# Nanobody mutations against an ArsR-type helix-turn-helix protein

The nanobody covers a patch of helix, strand and loop on an HTH arsR-type domain-containing protein from the DPANN group. All structures and effects here are predicted, and no binding measurement is involved.

Target: MVKKEVKIFKALADETRIKVVEFLKDSEKCVCEIIPMTGKSQPAVSQHLRILSEADILGSRKDGTSIYYRVKDKRVLDAIRMLKQD

Starting nanobody: QVQLQESGGGLVQAGGSLRLSCAASGNVTLKDWMGWYRQAPGKERELVAGIYGRTSTNYADSVKGRFTISRDNAKNTVYLQMNSLKPEDTAVYYCAVNKQIGGSPDNYRMYWGQGTQVTVSS

A model of the two together, with the target as the first chain:
């Protein structure tokens, strides 16, 4: 079993995944909004979302044919904020 | 299929305003994301503003407080009001739609306009 904190750090070790987490800081967002924000292809974004979800950083819900993501582990937002401070 | 027709670009003095419009043909609904990107010479294309549904908006930090995105769903049209323009805003501006396709969740396709030039002189 890989330790939880290792999964979290590995999931955050990517510029796009940091941007996704920050995009979701204040509210859930539809995948349709996440894709254009990243500027990456849908398969690439789906991979990033899977990695973040498997690390329990993000949660999701379905509403019809739309999927919404949210930050599940709010501590990750605090960590990112601390690292961005001078 | 979605086709996008941009208008409203041009040459403007610093401090001025422009309003970009993008009319979408095809079946674009509130479940589809619409937005604007820009690409300046020698730079990568960047997201300027996006709108999902009626009110879920996102802006690049460099344009917050100066640019406003809105959509008129009856006309399938998205607008970008650009105020307090700076020479750094000079770029080709592209309209884009991220449309859900098929019946499957998370199946999207990005459609692009041809671009409209915005030039801000000092």
């Amino acid at each position: 079993m890989v330790k939880k904190e290792v999964k979290i750090f590995k999931a955050l070790a990517d510029e796009t995944r940091i941007k996704v987490v920050e995009f979701l800081k204040d509210s859930e967002k539809c995948v349709c909004e996440i894709i254009p924000m990243t500027g990456k292809s849908q398969p690439a974004v789906s991979q990033h979302l899977r990695i973040l979800s498997e690390a329990d950083i993000l949660g999701s819900r379905k509403d019809g044919t739309s999927i919404y993501y949210r930050v599940k582990d709010k501590r990750v937002l605090d960590a990112i904020r601390m690292l961005k401070q001078d | 299929q979605v086709q996008l027709q941009e208008s409203g670009g041009g040459l403007v003095q610093a401090g001025g305003s422009l309003r970009l419009s993008c009319a979408a043909s095809g079946n674009v609904t509130l479940k589809d994301w619409m937005g604007w990107y820009r690409q300046a010479p020698g730079k990568e294309r960047e997201l300027v503003a996006g709108i999902y549904g009626r009110t879920s908006t996102n802006y690049a930090d460099s344009v917050k407080g100066r640019f406003t995105i809105s959509r008129d769903n009856a006309k399938n049209t998205v607008y970008l009001q650009m105020n307090s323009l700076k020479p750094e805003d000079t770029a080709v501006y592209y309209c884009a739609v991220n449309k859900q396709i098929g019946g499957s969740p998370d199946n999207y396709r990005m459609y692009w306009g041809q671009g409209t030039q915005v030039t801000v002189s000092s």

Numbering runs sequentially along each chain, without an antibody scheme. Every mutation is in the binder. Each mutant is made from, and compared with, the working design, which is the best sequence so far.

## 1. N98V + N107P

Variant N98V + N107P gives roughly unchanged predicted affinity. In CDR3, Asn98 hydrogen-bonds to the backbone of target Cys32 and rests against target Pro36. Valine trades that bond for nonpolar contact with Cys32, possibly an even exchange. Binder position 107 only grazes target Gln42 as either residue. The starting sequence remains the working design.

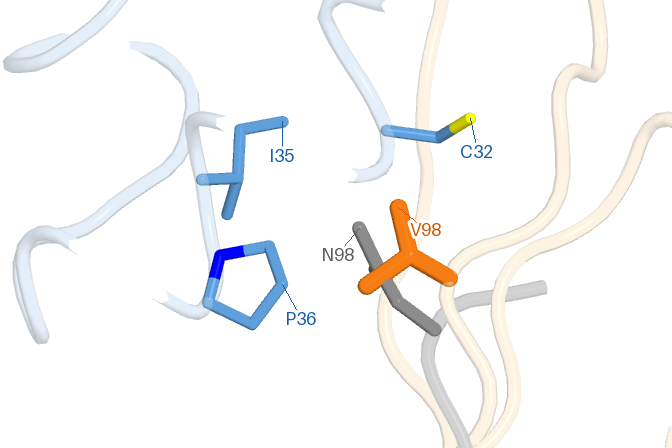
N98V beside target Cys32, Ile35 and Pro36, with the old side chain gray, the new one orange and target residues blue. The close-ups each come from a single predicted structure, whose polar contacts are dashed; the text counts only contacts that most of the models share.

## 2. N98L + Q100N + Y108F

N98L + Q100N + Y108F is predicted to be favorable for binding. Leu98 gives up asparagine's hydrogen bond but reaches target Ile35 as well as Cys32 and Pro36, a nonpolar cluster that plausibly suits leucine. Also in CDR3, the shorter Asn100 loses glutamine's bonds to target Thr65, while Phe108 keeps tyrosine's contacts with target Val31, Cys32 and Ile35. All three mutations enter the working design, with the credit undivided.

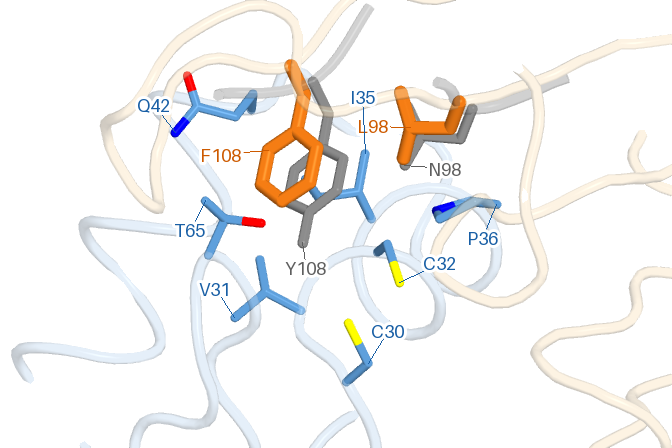
Y108F and N98L with target Val31, Cys32, Ile35, Pro36 and Gln42.

## 3. K31W + Y52F + L98S

The sequence containing K31W + Y52F + L98S is predicted to bind far more loosely, in a shifted pose. In CDR2, Tyr52 lies across target Cys30, Cys32, Glu33 and Tyr68 and hydrogen-bonds to Tyr68; phenylalanine retains only Cys30. The small, polar Ser98 largely leaves the nonpolar cluster. In CDR1, Trp31 finds no lasting contact where lysine brushed the target. The mutant is dropped.

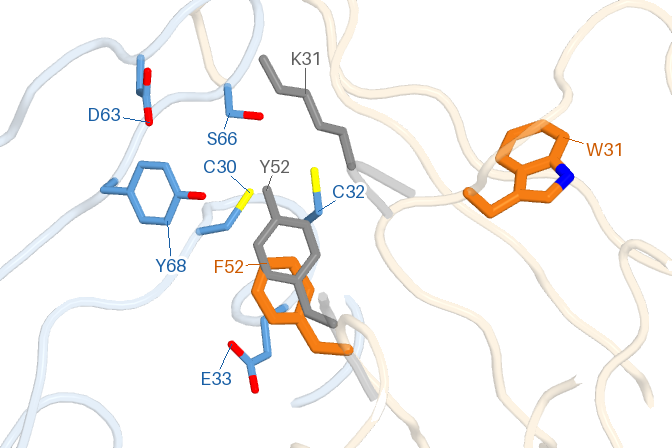
Y52F and K31W with target Cys30, Cys32, Glu33, Asp63 and Tyr68.

## 4. Y52W + N58W + L98V

Variant Y52W + N58W + L98V brings a large loss of predicted affinity. Trp52 covers the same target residues as tyrosine, without the bond to Tyr68. In CDR2, Trp58 adds target Met37 to asparagine's contact with Phe23, while Val98 falls short of target Ile35. The added aromatic bulk apparently does not make up for what is lost, and the working design stands.

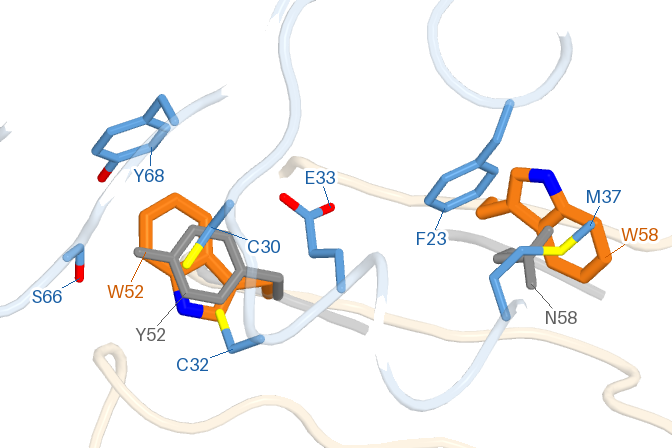
Y52W and N58W with target Phe23, Cys32, Glu33, Met37 and Tyr68.

## 5. D106S + F108W

D106S + F108W is predicted to be about neutral for binding. In CDR3, Ser106 keeps aspartate's backbone hydrogen bond to target Gln42 and adds a bond to the backbone of target Thr65. Trp108 holds target Cys32 and Ile35, loses Val31 and bonds to Gln42 through its backbone. Binder Tyr52 loses its bond to target Tyr68. These changes may cancel, and neither mutation is kept.

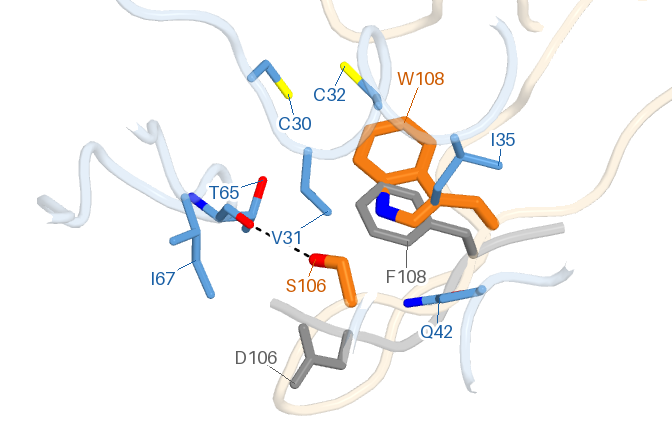
F108W and D106S with target Val31, Cys32, Ile35, Gln42 and Thr65.

## 6. S56T + D106S

The sequence containing S56T + D106S is predicted to bind more loosely. In CDR2, Ser56 hydrogen-bonds to target Lys29 and Glu33, whereas the branched threonine only skims Glu33. Ser106 again bonds to target Thr65. Since D106S also appears in the neutral mutant 5, the lost Ser56 bonds are the likelier cause. Both mutations are discarded.

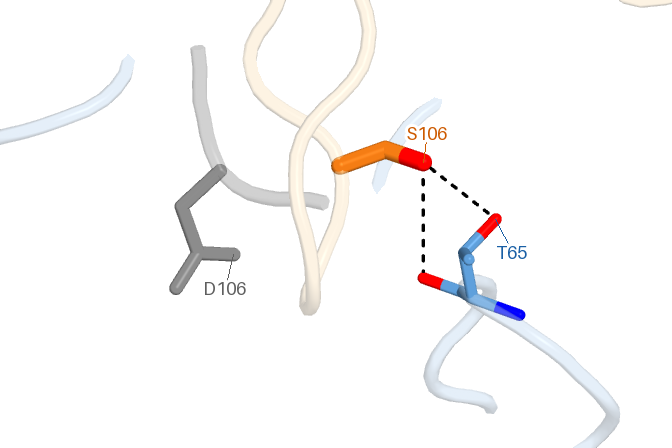
D106S near target Thr65, with the old binder laid onto the new pose.

## 7. Y52H + D106T

Variant Y52H + D106T leaves predicted affinity about level. Histidine's smaller ring still spans target Cys30, Cys32, Glu33 and Tyr68, though without the hydrogen bond to Tyr68. Thr106 keeps the backbone bond to target Gln42 and adds one from its side chain. The Tyr68 bond seems dispensable in this setting. The working design is unchanged.

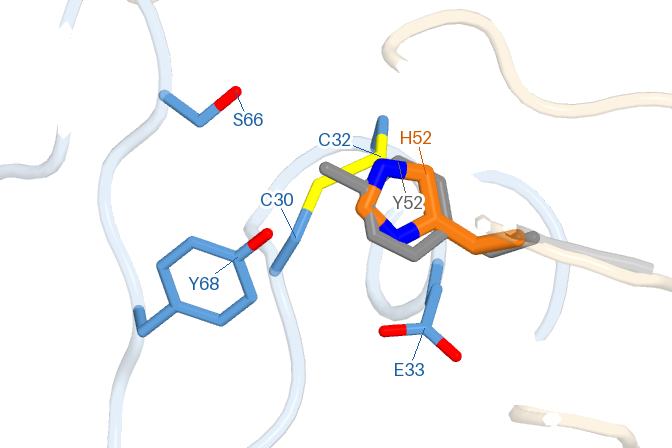
Y52H among target Cys30, Cys32, Glu33 and Tyr68.

## 8. Y52Q + S56A

Y52Q + S56A is predicted to be strongly unfavorable for binding. Flexible Gln52 retains only target Cys32 from the surface that tyrosine covers. Ala56 has no hydroxyl to offer target Lys29 and Glu33 and loses steady contact. CDR2 thus appears to give up both its flat ring and its polar anchor. The mutant is set aside.

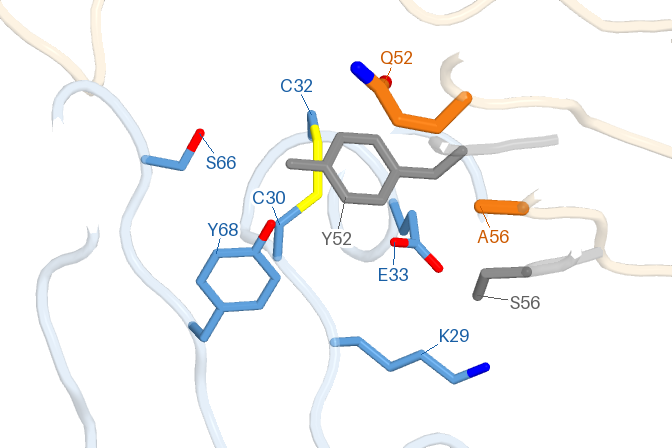
Y52Q and S56A with target Lys29, Cys30, Cys32, Glu33 and Tyr68.

## 9. W33I + Y52N + F108V

The sequence containing W33I + Y52N + F108V is predicted to bind much more loosely, and its placement on the target is uncertain. In the working design, Trp33 of CDR1 lies against target Cys32, Glu33 and Pro36, and binder Tyr52 and Phe108 also meet Cys32. Replacing all these rings with smaller groups probably removes too much of the interface. Nothing is carried forward.

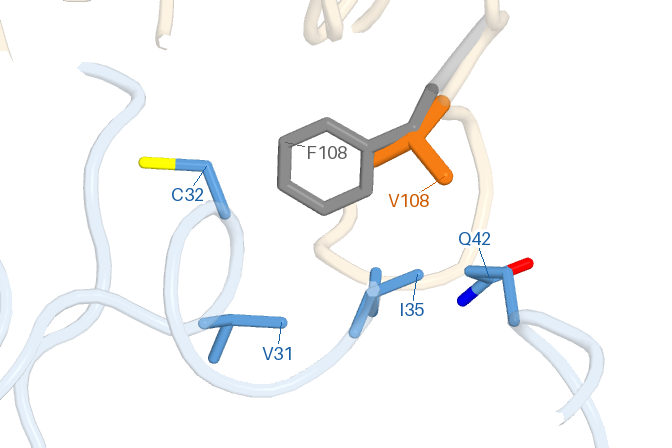
F108V near target Val31, Cys32, Ile35 and Gln42, with the variant laid onto the earlier design's pose.

## 10. W33D + S56I + F108K

Variant W33D + S56I + F108K shows a steep fall in predicted affinity and yields no reliable complex. If the old pose held, Asp33 would put negative charge near target Glu33, Lys108 would bring charge to target Val31 and Ile35, and Ile56 could not make serine's hydrogen bonds. Any of these could contribute. The working design stays.

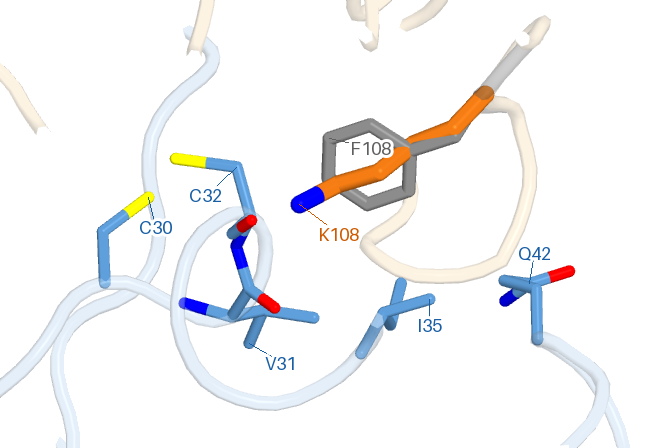
F108K near target Val31, Cys32, Ile35 and Gln42, with the variant laid onto the earlier design's pose.

## 11. Y52H + F108Y

Y52H + F108Y is predicted to favor binding. His52 again keeps tyrosine's footprint without the bond to target Tyr68. Tyr108 stays against target Val31, Cys32 and Ile35 but loses Gln42, and binder Asn100 settles against target Thr65. Y52H was part of the neutral mutant 7, which hints at a benefit from Tyr108, though the contacts do not clearly explain it. Both mutations join the working design.

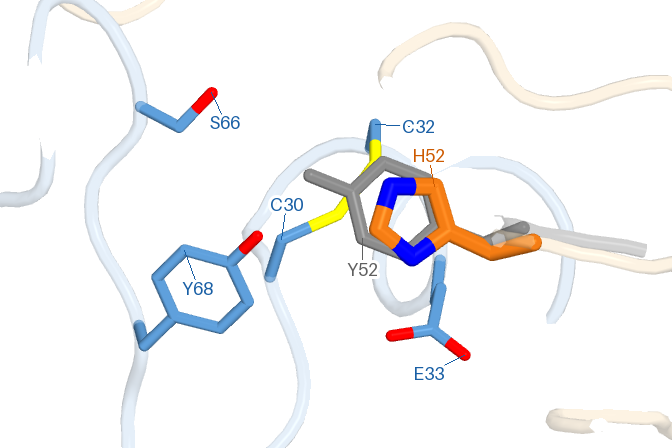
Y52H beside target Cys30, Cys32, Glu33 and Tyr68.

## 12. K31Y + H52L + S56E

The sequence containing K31Y + H52L + S56E is predicted to bind far less tightly. Leu52 keeps target Cys32 and Glu33 but misses Cys30 and Tyr68, which the ring reached. Glu56 forms a salt bridge with target Lys29, yet sits close to target Glu33, where repulsion may offset it. Tyr31 loses lysine's faint contact with target Cys32 and Asp63. The mutant is not retained.

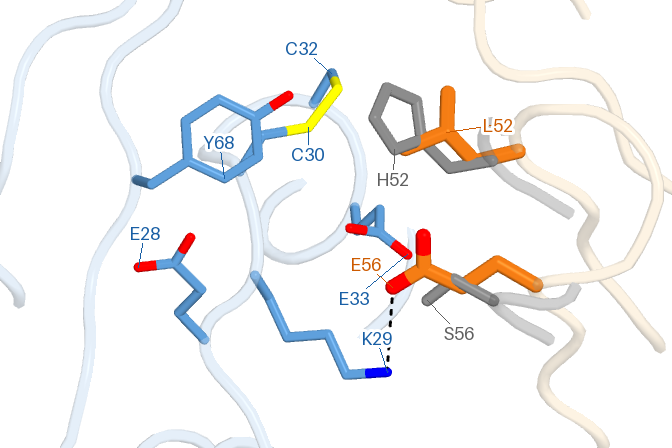
H52L and S56E with target Lys29, Cys30, Cys32, Glu33 and Tyr68.

## 13. H52Y + N100Q + D106T

Variant H52Y + N100Q + D106T lowers predicted affinity. Here Tyr52 does not engage target Tyr68. Gln100 hydrogen-bonds to target Thr65 much as asparagine now does, but fits less closely against it. In this working design, Asp106 touches target Val31 and Ile67 and pairs backbones with Thr65; threonine keeps only the backbone bond to target Gln42. A looser CDR3 may explain the loss, and none of the mutations is kept.

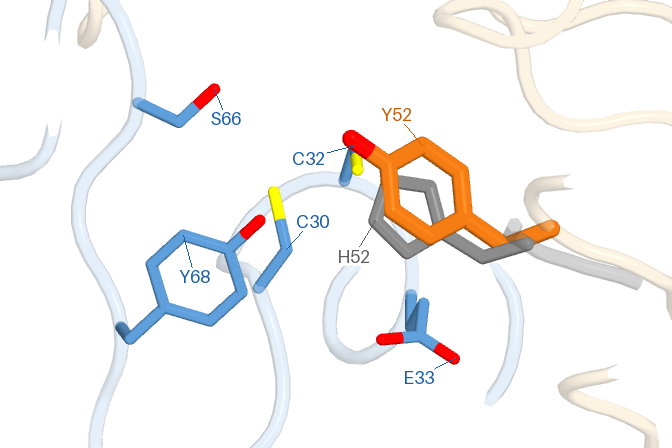
H52Y with target Cys30, Cys32, Glu33 and Tyr68.

## 14. K31V + N58S + P105E

K31V + N58S + P105E is predicted to be unfavorable for binding. In CDR3, Pro105 rests on target Ile67, a nonpolar contact that the charged, flexible glutamate does not maintain. Val31 makes no stable contact, while Ser58 still meets target Phe23. Binder Ser56 also loses its bond to target Lys29. Proline's removal is a plausible but unproven cause, and the working design stands.

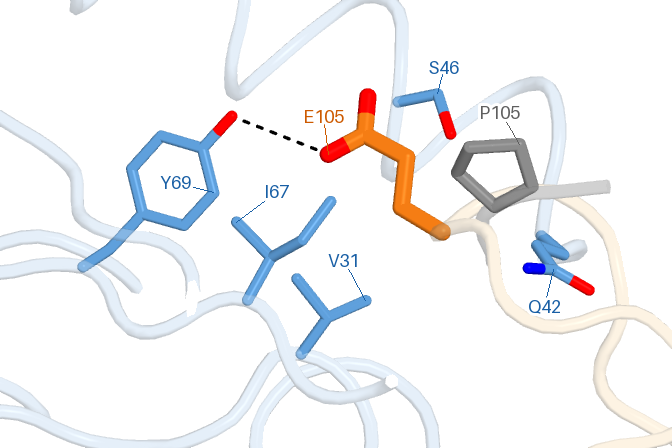
P105E near target Val31, Gln42 and Ile67, with the old binder laid onto the new pose.

## 15. S56N + L98T + D106L

The sequence containing S56N + L98T + D106L is predicted to bind much more weakly. Asn56 bonds to target Glu33 but no longer to Lys29. Thr98, shaped like valine, fails to reach target Ile35. Leu106 keeps target Ile67 and Gln42 but loses Val31 and the backbone pairing with Thr65. Separate parts of the interface erode together, and the mutant is dropped.

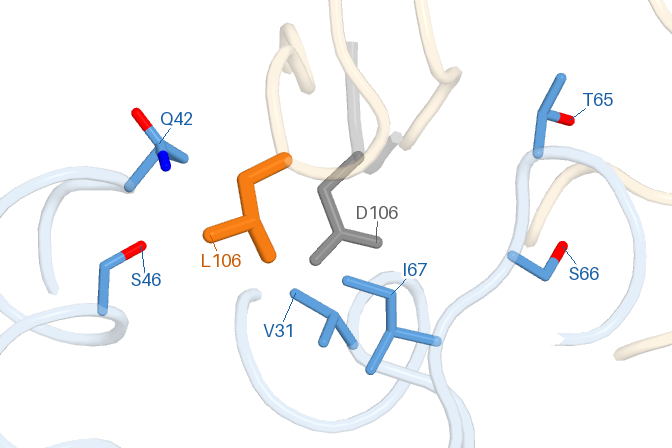
D106L with target Val31, Gln42, Thr65 and Ile67.

## 16. L98V + S104D

Variant L98V + S104D produces a large drop in predicted affinity. Val98 again touches target Cys32 and Pro36 without Ile35. In CDR3, Ser104 only brushed target Thr65, and aspartate has no lasting contact. Leucine's extra reach therefore looks important, although an effect of the new charge cannot be excluded. Leu98 and Ser104 stay.

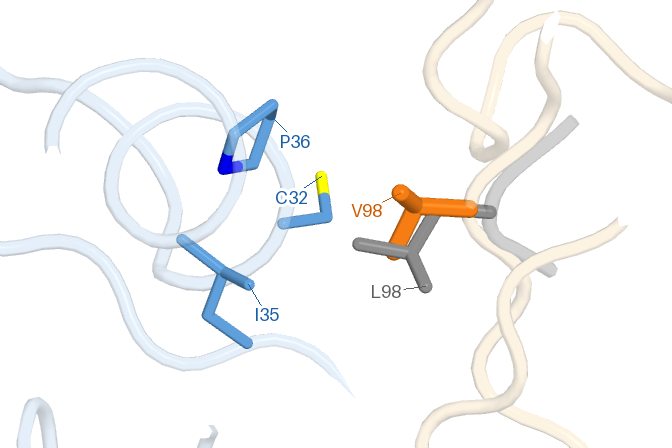
L98V beside target Cys32, Ile35 and Pro36.

## 17. W33H + Y108A

W33H + Y108A is predicted to be highly unfavorable for binding, with no dependable docked arrangement. Histidine offers less surface than the tryptophan covering target Cys32, Glu33 and Pro36, and alanine removes the ring that meets target Val31, Cys32 and Ile35. As in mutants 9 and 10, both positions change together, so their costs cannot be separated. The working design is unchanged.

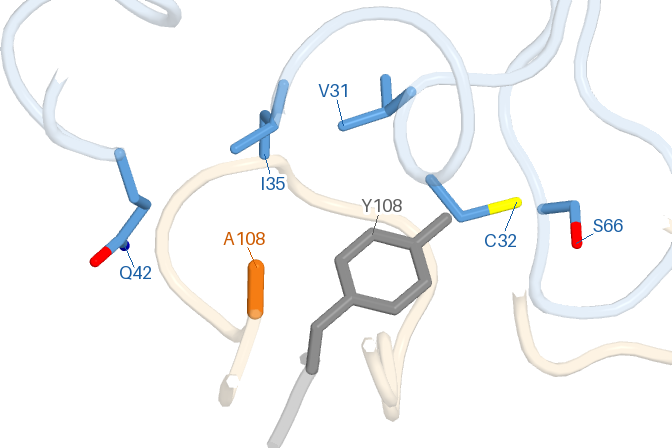
Y108A near target Val31, Cys32 and Ile35, with the variant laid onto the earlier design's pose.

## 18. H52Y + M110W

The sequence containing H52Y + M110W is predicted to bind more tightly. In CDR3, Met110 has no steady contact, whereas tryptophan lies against target Pro36, a common pairing of an aromatic ring with proline. Tyr52 regains its hydrogen bond to target Tyr68. Binder Lys31 also forms a salt bridge with target Asp63, and binder Asn100 bonds to target Ser66. H52Y featured in the weaker mutant 13, so Trp110 may be the main contributor, though it is never tested alone. Both mutations are kept.

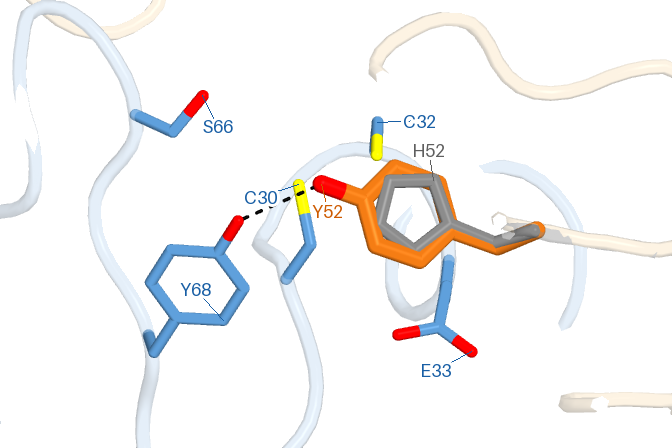
H52Y among target Cys30, Cys32, Glu33 and Tyr68.

## Final design

Mutant 18 is the best design overall. It differs from the start by N98L + Q100N + M110W, since positions 52 and 108 have returned to tyrosine. Its predicted binding is far stronger than that of the start, and its interface is modelled with confidence.

Final nanobody: QVQLQESGGGLVQAGGSLRLSCAASGNVTLKDWMGWYRQAPGKERELVAGIYGRTSTNYADSVKGRFTISRDNAKNTVYLQMNSLKPEDTAVYYCAVLKNIGGSPDNYRWYWGQGTQVTVSS

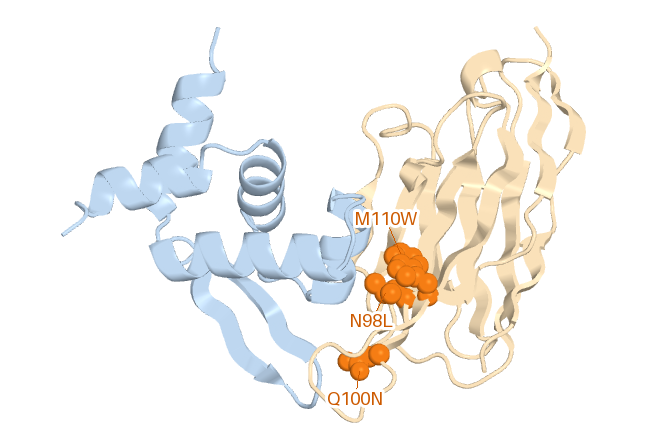
The whole final complex, with the target pale blue, the binder pale orange and side chains that differ from the start as orange spheres.

## What the target wants from a binder

The predictions favor broad nonpolar coverage of target Val31, Cys32, Ile35 and Pro36. On the binder, that means tryptophan at 33, leucine at 98, an aromatic ring at 108, with tyrosine the apparent preference, and probably tryptophan at 110. Position 52 does best with tyrosine or histidine lying across target Cys30, Cys32, Glu33 and Tyr68. A ring alone may not suffice, since the phenylalanine and tryptophan mutants both fare badly.

Around this core, the models favor serine at binder position 56, bridging target Lys29 and Glu33. Binder Asn100, Pro105 and Asp106 hold CDR3 against target Thr65, Ser66, Ile67 and Gln42, and binder Lys31 can pair with target Asp63.

The predictions argue against shortening Leu98, replacing Ser56, putting nonaromatic residues at 52, and shrinking or charging positions 33 and 108 together. Every mutant combines mutations, so each preference at a single position remains an inference.